Designing a minibinder against an acyl carrier protein

The target was an acyl carrier protein from Actinomycetes, a member of a family that carries growing acyl chains between biosynthetic enzymes.

Target sequence: MTTDPVTTTPRTPRLTPEQVLDIVGAELRAELRLEEHALTAGDHLDLLPGADSVRLMRVIAALERRYDIEFDDEEIRTAETVGDLGTLLIAGLGEAGSGR

The binder was an 81-residue miniprotein. All structures and binding outcomes described here were predicted by computation, and none came from an experiment.

Starting binder: PSDKELLEEAKKILEEFFEKEGSKKGVRIEQKGDKITITFEVPYESPKVKELIKQLKRIINIFEIKSAEELLKVVKKLVAQ

This is the structural model for those sequences.
Amino acid sequence: MTTDPVTTTPRTPRLTPEQVLDIVGAELRAELRLEEHALTAGDHLDLLPGADSVRLMRVIAALERRYDIEFDDEEIRTAETVGDLGTLLIAGLGEAGSGR
Amino acid sequence: PSDKELLEEAKKILEEFFEKEGSKKGVRIEQKGDKITITFEVPYESPKVKELIKQLKRIINIFEIKSAEELLKVVKKLVAQ
Repeated sequence: MTTDPVTTTPRTPRLTPEQVLDIVGAELRAELRLEEHALTAGDHLDLLPGADSVRLMRVIAALERRYDIEFDDEEIRTAETVGDLGTLLIAGLGEAGSGR
Repeated sequence: PSDKELLEEAKKILEEFFEKEGSKKGVRIEQKGDKITITFEVPYESPKVKELIKQLKRIINIFEIKSAEELLKVVKKLVAQ
């Protein structure tokens, strides 16, 4: 029985999958200028309105900057859906061991 | 326009952006077959220049940009924001 995980602040990256999807979705909507667009985990990134390589990379960069992490290029290349970006974020937060 | 002219235009656009951001970075763009390589000489970087360079390199690698025409399109989009 673990009694006290290292997480003691809200900034620690112990995000639920739902919270992660919301974060990624908000960043996608901001960069692609999608007003109140409902995004689901299964939505393919390259099919989103306004999507192109530059804008998708800006979403990646924004997430890296916000959470002070660096995603691996191979993992970025294999991310095809909104849910995949969420998985990328979760993995990045876990690898960094971040309290940043 | 030839590939050489397209690459030179991309180089010029990047250098103009760097100068606007207070950096006089040299840019060298080479195309060998289906591979494009960009090299930057760095005496000084603003955060904005550093971010653009990181994004550009990642886009080229991840999306496998292979033509001068596509490189120019990417460069134009990156500096437009």

The site ran from target D52 to R77, mostly along helices. Target V54, L56, M57 and I76 offered nonpolar surface, while charged residues, including D52, E64, E70, D73 and R77, lay around them. The binder approached with its second and third helices. A script chose the mutations, and each variant was made from and compared with the template, meaning the best design so far.

With K77E, in the binder's third helix, predicted binding held steady. The lysine had formed a salt bridge with target D52 and packed against target V54. The glutamate kept the packing but placed a negative charge near D52. The salt bridge therefore seemed to contribute little, perhaps because it was exposed to water. The starting design remained the template.

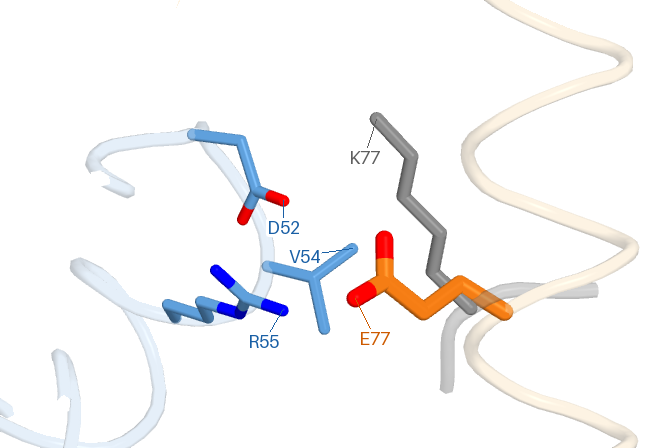
K77E with target D52, V54 and R55, showing the old side chain in gray, the new one in orange and target residues in blue. In every panel, a dashed line is a polar contact in that particular model; the text follows the consensus of the predictions, so the two can differ.

With P43E in place, the target was predicted to be held more tightly. Neither the proline nor the glutamate at this loop position made steady contact with the target, so the contacts did not explain the gain. This variant became the template.

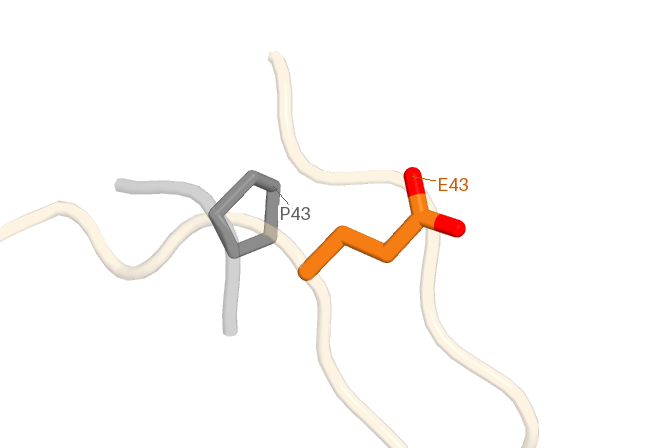
P43E, with no target residue near enough to be drawn.

K4E left the binder about equally good in the prediction. This first-helix position had no steady target contact with either charge. Elsewhere, binder N61 lost a hydrogen bond to target R77 at no evident cost. The mutation was not kept.

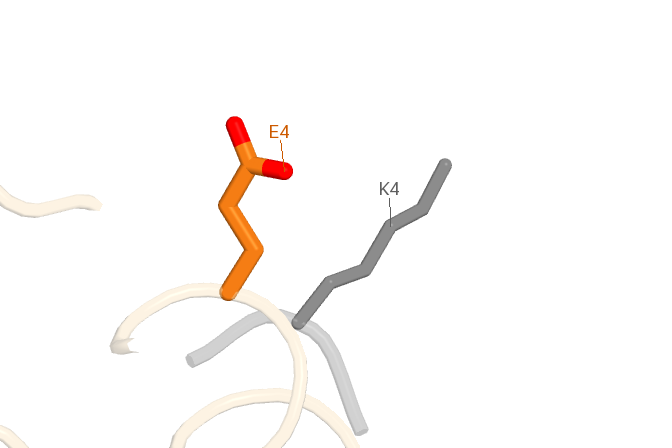
K4E, with no target residue close by.

For L52V, binding was expected to stay level with the template. Although it lay in the second helix, neither side chain engaged the target steadily. Binder Q55, I59 and L78 gained packing against target M57, S53 and V54, respectively, but this brought no clear benefit, and the template stood.

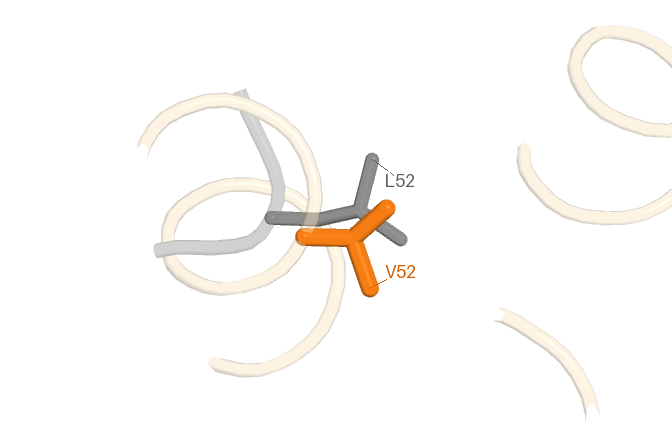
L52V, with no target residue within drawing range.

When I62N, F63V and Q81N were combined, predicted binding deteriorated sharply. In the template, I62 had packed against target D73, I76 and R77, F63 against target S53 and L56, and the terminal Q81 had only grazed target R58. The variant could not be placed reliably on the target. Loss of nonpolar bulk at 62 and 63 was a plausible cause, though the mutations could not be judged separately.

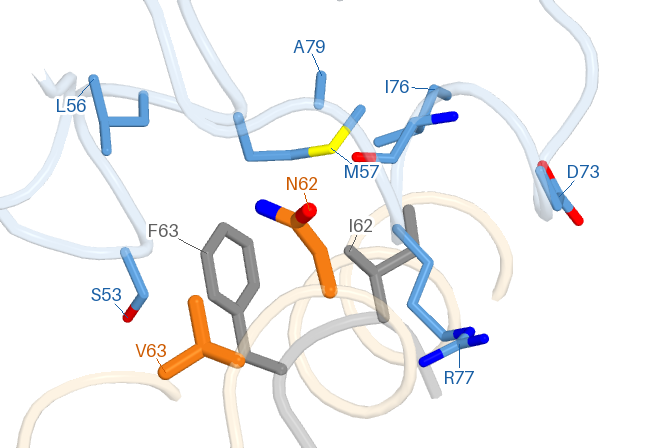
I62N and F63V with target S53, L56, M57, D73, I76, R77 and A79.

With E51I, I62L and L78F, the target was predicted to be held more weakly. Position 51 lost a faint contact with target R65. Leucine at 62 still packed against target I76 and R77 but no longer against D73, and phenylalanine at 78 only brushed target V54. Binder N61, V74 and K77 also lost contacts. Side-chain shape may have mattered even between isomers at 62, but that change was not isolated. The variant was set aside.

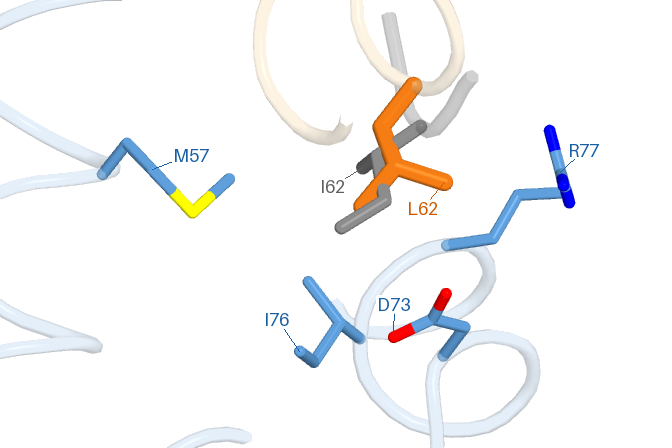
I62L with target M57, D73, I76 and R77.

K54N, R58Y and I62D left a far weaker binder in the prediction, with no dependable bound structure. K54 had been only marginally in touch with target E70. Binder R58, however, had formed salt bridges with target E64 and D73, hydrogen-bonded to the backbone of target F71, and packed against M57 and D73. Tyrosine could not supply its charge, and aspartate at 62 would have brought a negative charge close to target D73. Either could have contributed.

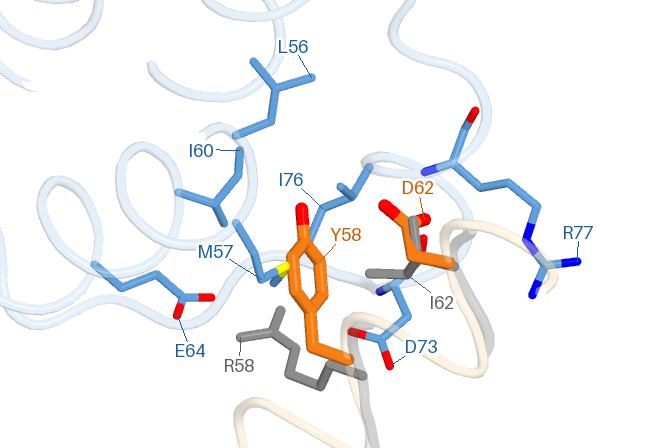
R58Y and I62D, laid onto the earlier design's pose, with target L56, M57, I60, E64, D73, I76 and R77.

For I59F, I62K and F63L, binding was expected to fall far below that of the template. I59 had rested on target V54 and M57, so all the mutations altered the second helix's nonpolar face, and no reliable binding arrangement emerged. Lysine at 62 might have paired with target D73, but it would also have put a positive charge by target I76 and R77.

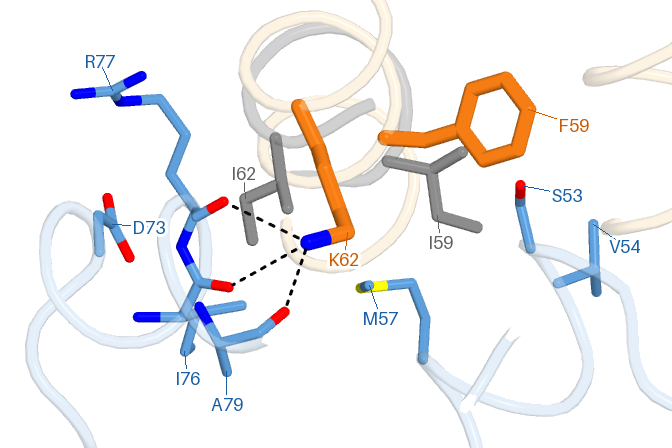
I62K and I59F with target S53, V54, M57, D73, I76, R77 and A79.

Under I59L, I62N and K77E, predicted binding deteriorated severely, again without a trustworthy pose. The original residues had contacted target V54 and M57 from position 59, the patch around I76 from 62, and D52, V54 and R58 from 77. Since K77E alone had been tolerated earlier, suspicion fell on the other mutations, especially the polar asparagine at 62.

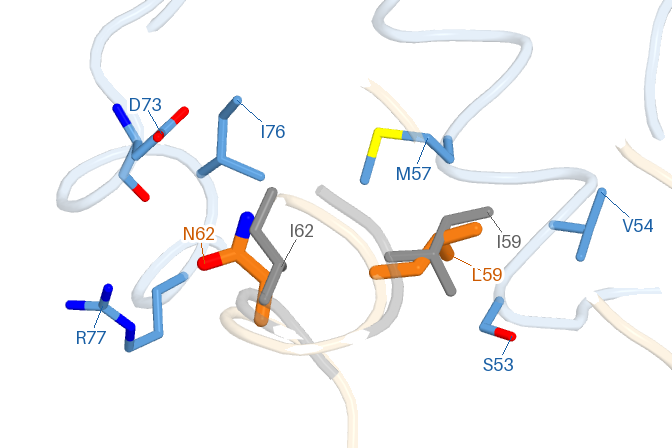
I62N and I59L with target S53, V54, M57, D73, I76 and R77.

With F40Y, Q55L and K57Q, the hold on the target was predicted to tighten. Loop position 40 and second-helix position 57 made no steady target contact before or after. Q55 had grazed target A61, while leucine lightly reached both A61 and M57, and binder L78 settled against target V54. A slightly extended nonpolar face may have helped, but no single mutation could be credited. All were carried into the new template.

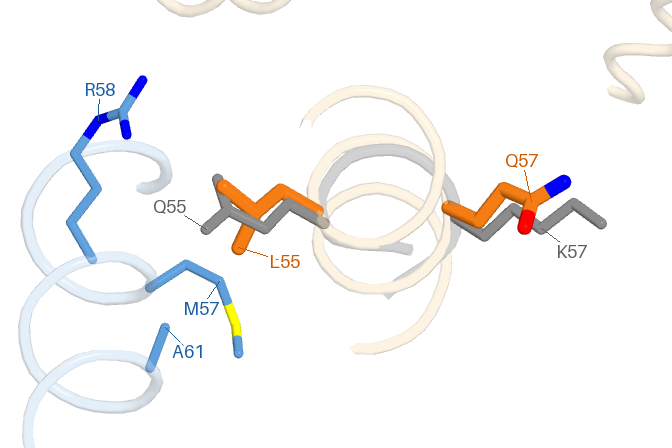
Q55L and K57Q with target M57, R58 and A61.

K54L, V74F and Q81M made for a much weaker binder in the prediction. Leucine at 54 gave up the salt bridge that lysine now formed with target E70. Phenylalanine at 74 reached target S53 as well as V54, and methionine at 81 went from glutamine's slight contact with target R58 to packing against V54, R55 and R58. Binder L55 and N61 also gained contacts, but F63 lost target L56. The added bulk may have shifted the binder from a better fit.

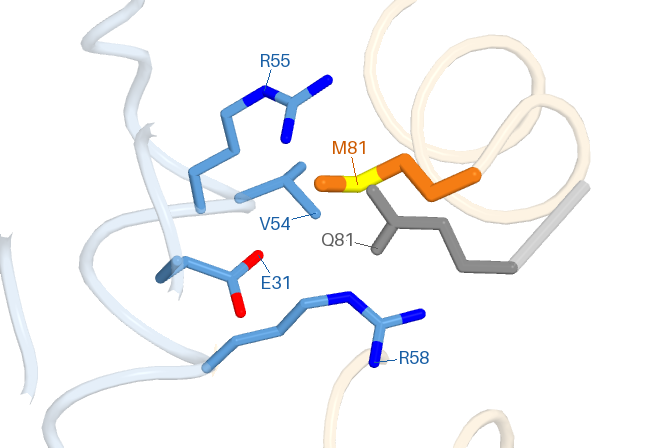
Q81M with target E31, V54, R55 and R58.

For L55M, binding was expected to match that of the template. Methionine packed against target M57 and R58, where leucine had only skimmed M57 and A61, and the backbone of binder N61 gained a hydrogen bond to target R77. Either nonpolar side chain seemed to suit the position, and leucine was retained.

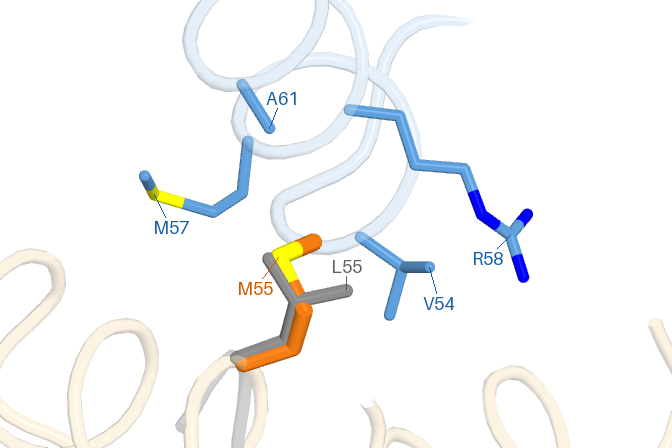
L55M with target V54, M57, R58 and A61.

With F63N, predicted binding deteriorated greatly. The ring had packed against target S53 and L56, whereas asparagine scarcely reached S53 and M57. Binder K54 switched its salt bridge from target E70 to E64, and binder R58 lost its packing on target D73, while L55 and I59 gained some packing. As a lone mutation, this gave direct evidence that F63 mattered, probably because a small polar side chain could not cover target L56.

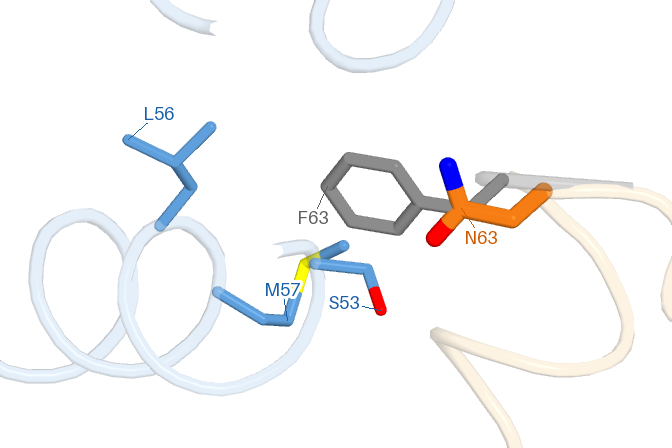
F63N with target S53, L56 and M57.

With F63M, V74Y and K77E, the target was predicted to be held far more weakly. Methionine at 63 kept target S53 but lost L56. Tyrosine at 74 kept target V54 and added packing and a hydrogen bond to S53, while glutamate at 77 traded the salt bridge with target D52 for like charges in proximity. Binder K54 lost its salt bridge, and binder R58 lost packing. Once more, a large drop accompanied the loss of contact with target L56.

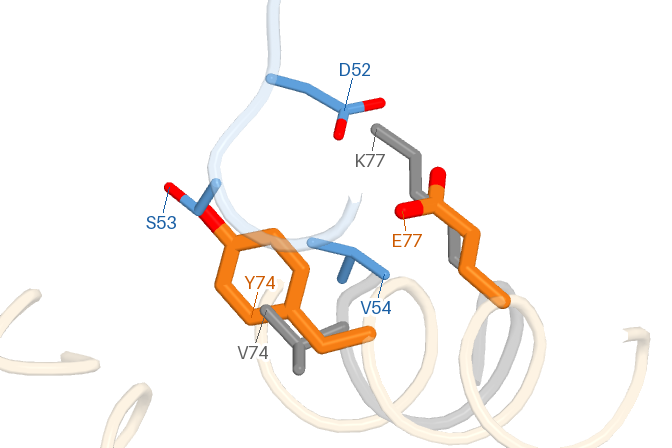
K77E and V74Y with target D52, S53 and V54.

I13A, E41D and S46T left the binder about as good as before in the prediction. Position 13 lay in the first helix and the others in loop regions, and none contacted the target steadily in either form. The template was unchanged.

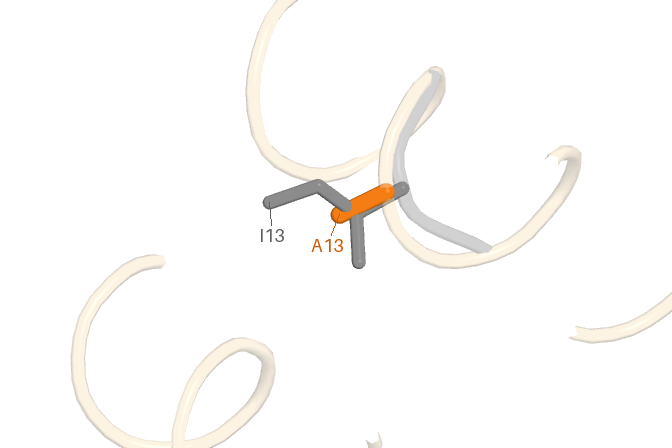
I13A, with no target residue near enough to show.

For R58K, F63I and L78F, binding was expected to decrease greatly. Lysine kept the salt bridges to target E64 and D73 but lost the hydrogen bond to the F71 backbone and the packing on D73. Isoleucine at 63 missed target L56, and phenylalanine at 78 replaced packing on target V54 with glancing contacts to V54 and R58. Neighboring binder contacts also shifted. Preserving charge and nonpolar character was apparently insufficient, although the cost could not be divided among the mutations.

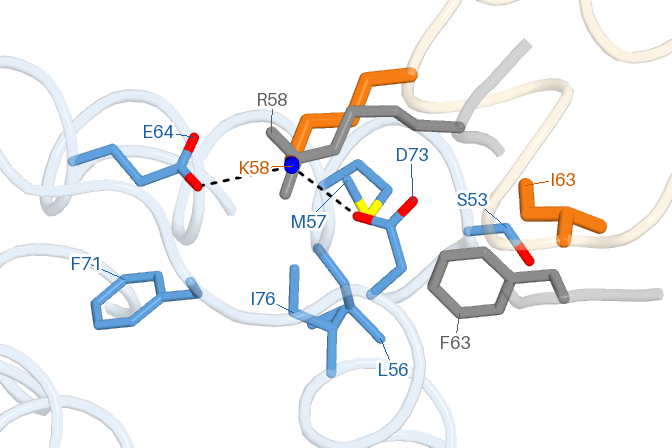
R58K and F63I with target S53, L56, M57, E64, F71, D73 and I76.

With E41D, V42E and K54R, predicted binding improved. The loop positions made no steady target contact before or after, and arginine kept lysine's salt bridge with target E70. Its guanidinium group may have paired better with the carboxylate, but the contacts did not reveal the source of the gain. This variant became the template.

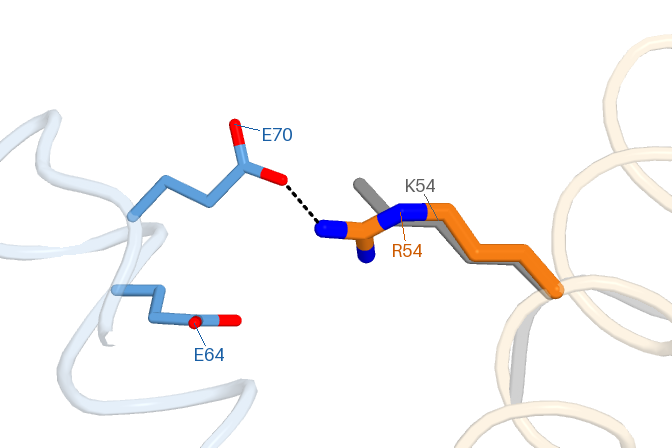
K54R with target E64 and E70.

With R58Y, N61V and I62A, the hold on the target was predicted to weaken drastically, and no credible pose was found. Tyrosine removed the charge that had paired with target E64 and D73. Valine could not make the side-chain hydrogen bonds of N61 to target D73 and R77, and alanine was probably too short to replace I62 against target M57, D73, I76 and R77. The template stood.

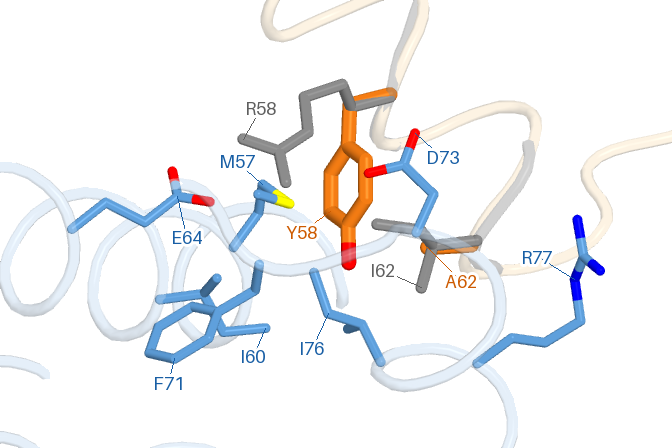
R58Y and I62A, overlaid on the earlier design's pose, with target M57, I60, E64, F71, D73, I76 and R77.

The best design overall carried F40Y, E41D, V42E, P43E, K54R, Q55L and K57Q. Its predicted binding was far better than that of the start, and its interface was modelled with confidence.

Final binder: PSDKELLEEAKKILEEFFEKEGSKKGVRIEQKGDKITITYDEEYESPKVKELIRLLQRIINIFEIKSAEELLKVVKKLVAQ

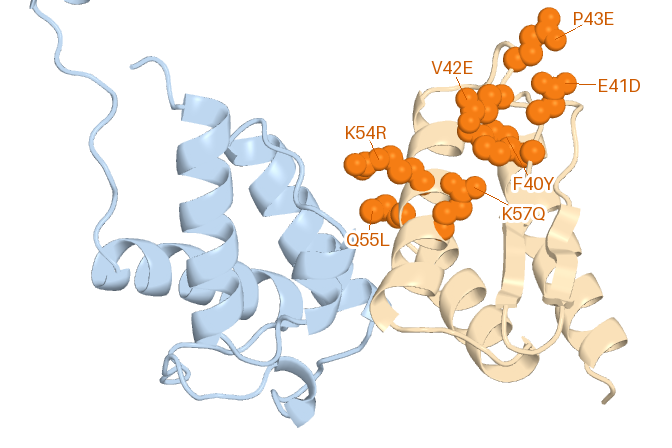
The final complex, with the target in pale blue, the binder in pale orange and side chains that differ from the start as orange spheres.

The predictions favored an intact nonpolar face on the binder's second helix, with I59 on target V54 and M57, I62 by target I76, and F63 reaching target L56. Every variant that replaced I62 or F63 fared worse, though only F63 was tested alone. Around that face, they favored binder R58 against target E64, D73 and the F71 backbone, a positive residue at 54 facing target E70, and N61 hydrogen-bonding to target D73 and R77. Binder E51 and E64 added salt bridges to target R65 and R77 in the final model.

On the third helix, the predictions favored keeping V74 and L78 against target V54, since aromatic replacements appeared only in weaker variants. Position 55 accepted leucine or methionine, and 77 tolerated charge reversal. Acidic residues in the loop at 41 to 43 accompanied gains that the contacts left unexplained. The changes to avoid, by these predictions, were small or polar side chains at 62 and 63, loss of arginine at 58, and extra contacts gained at the expense of the central fit.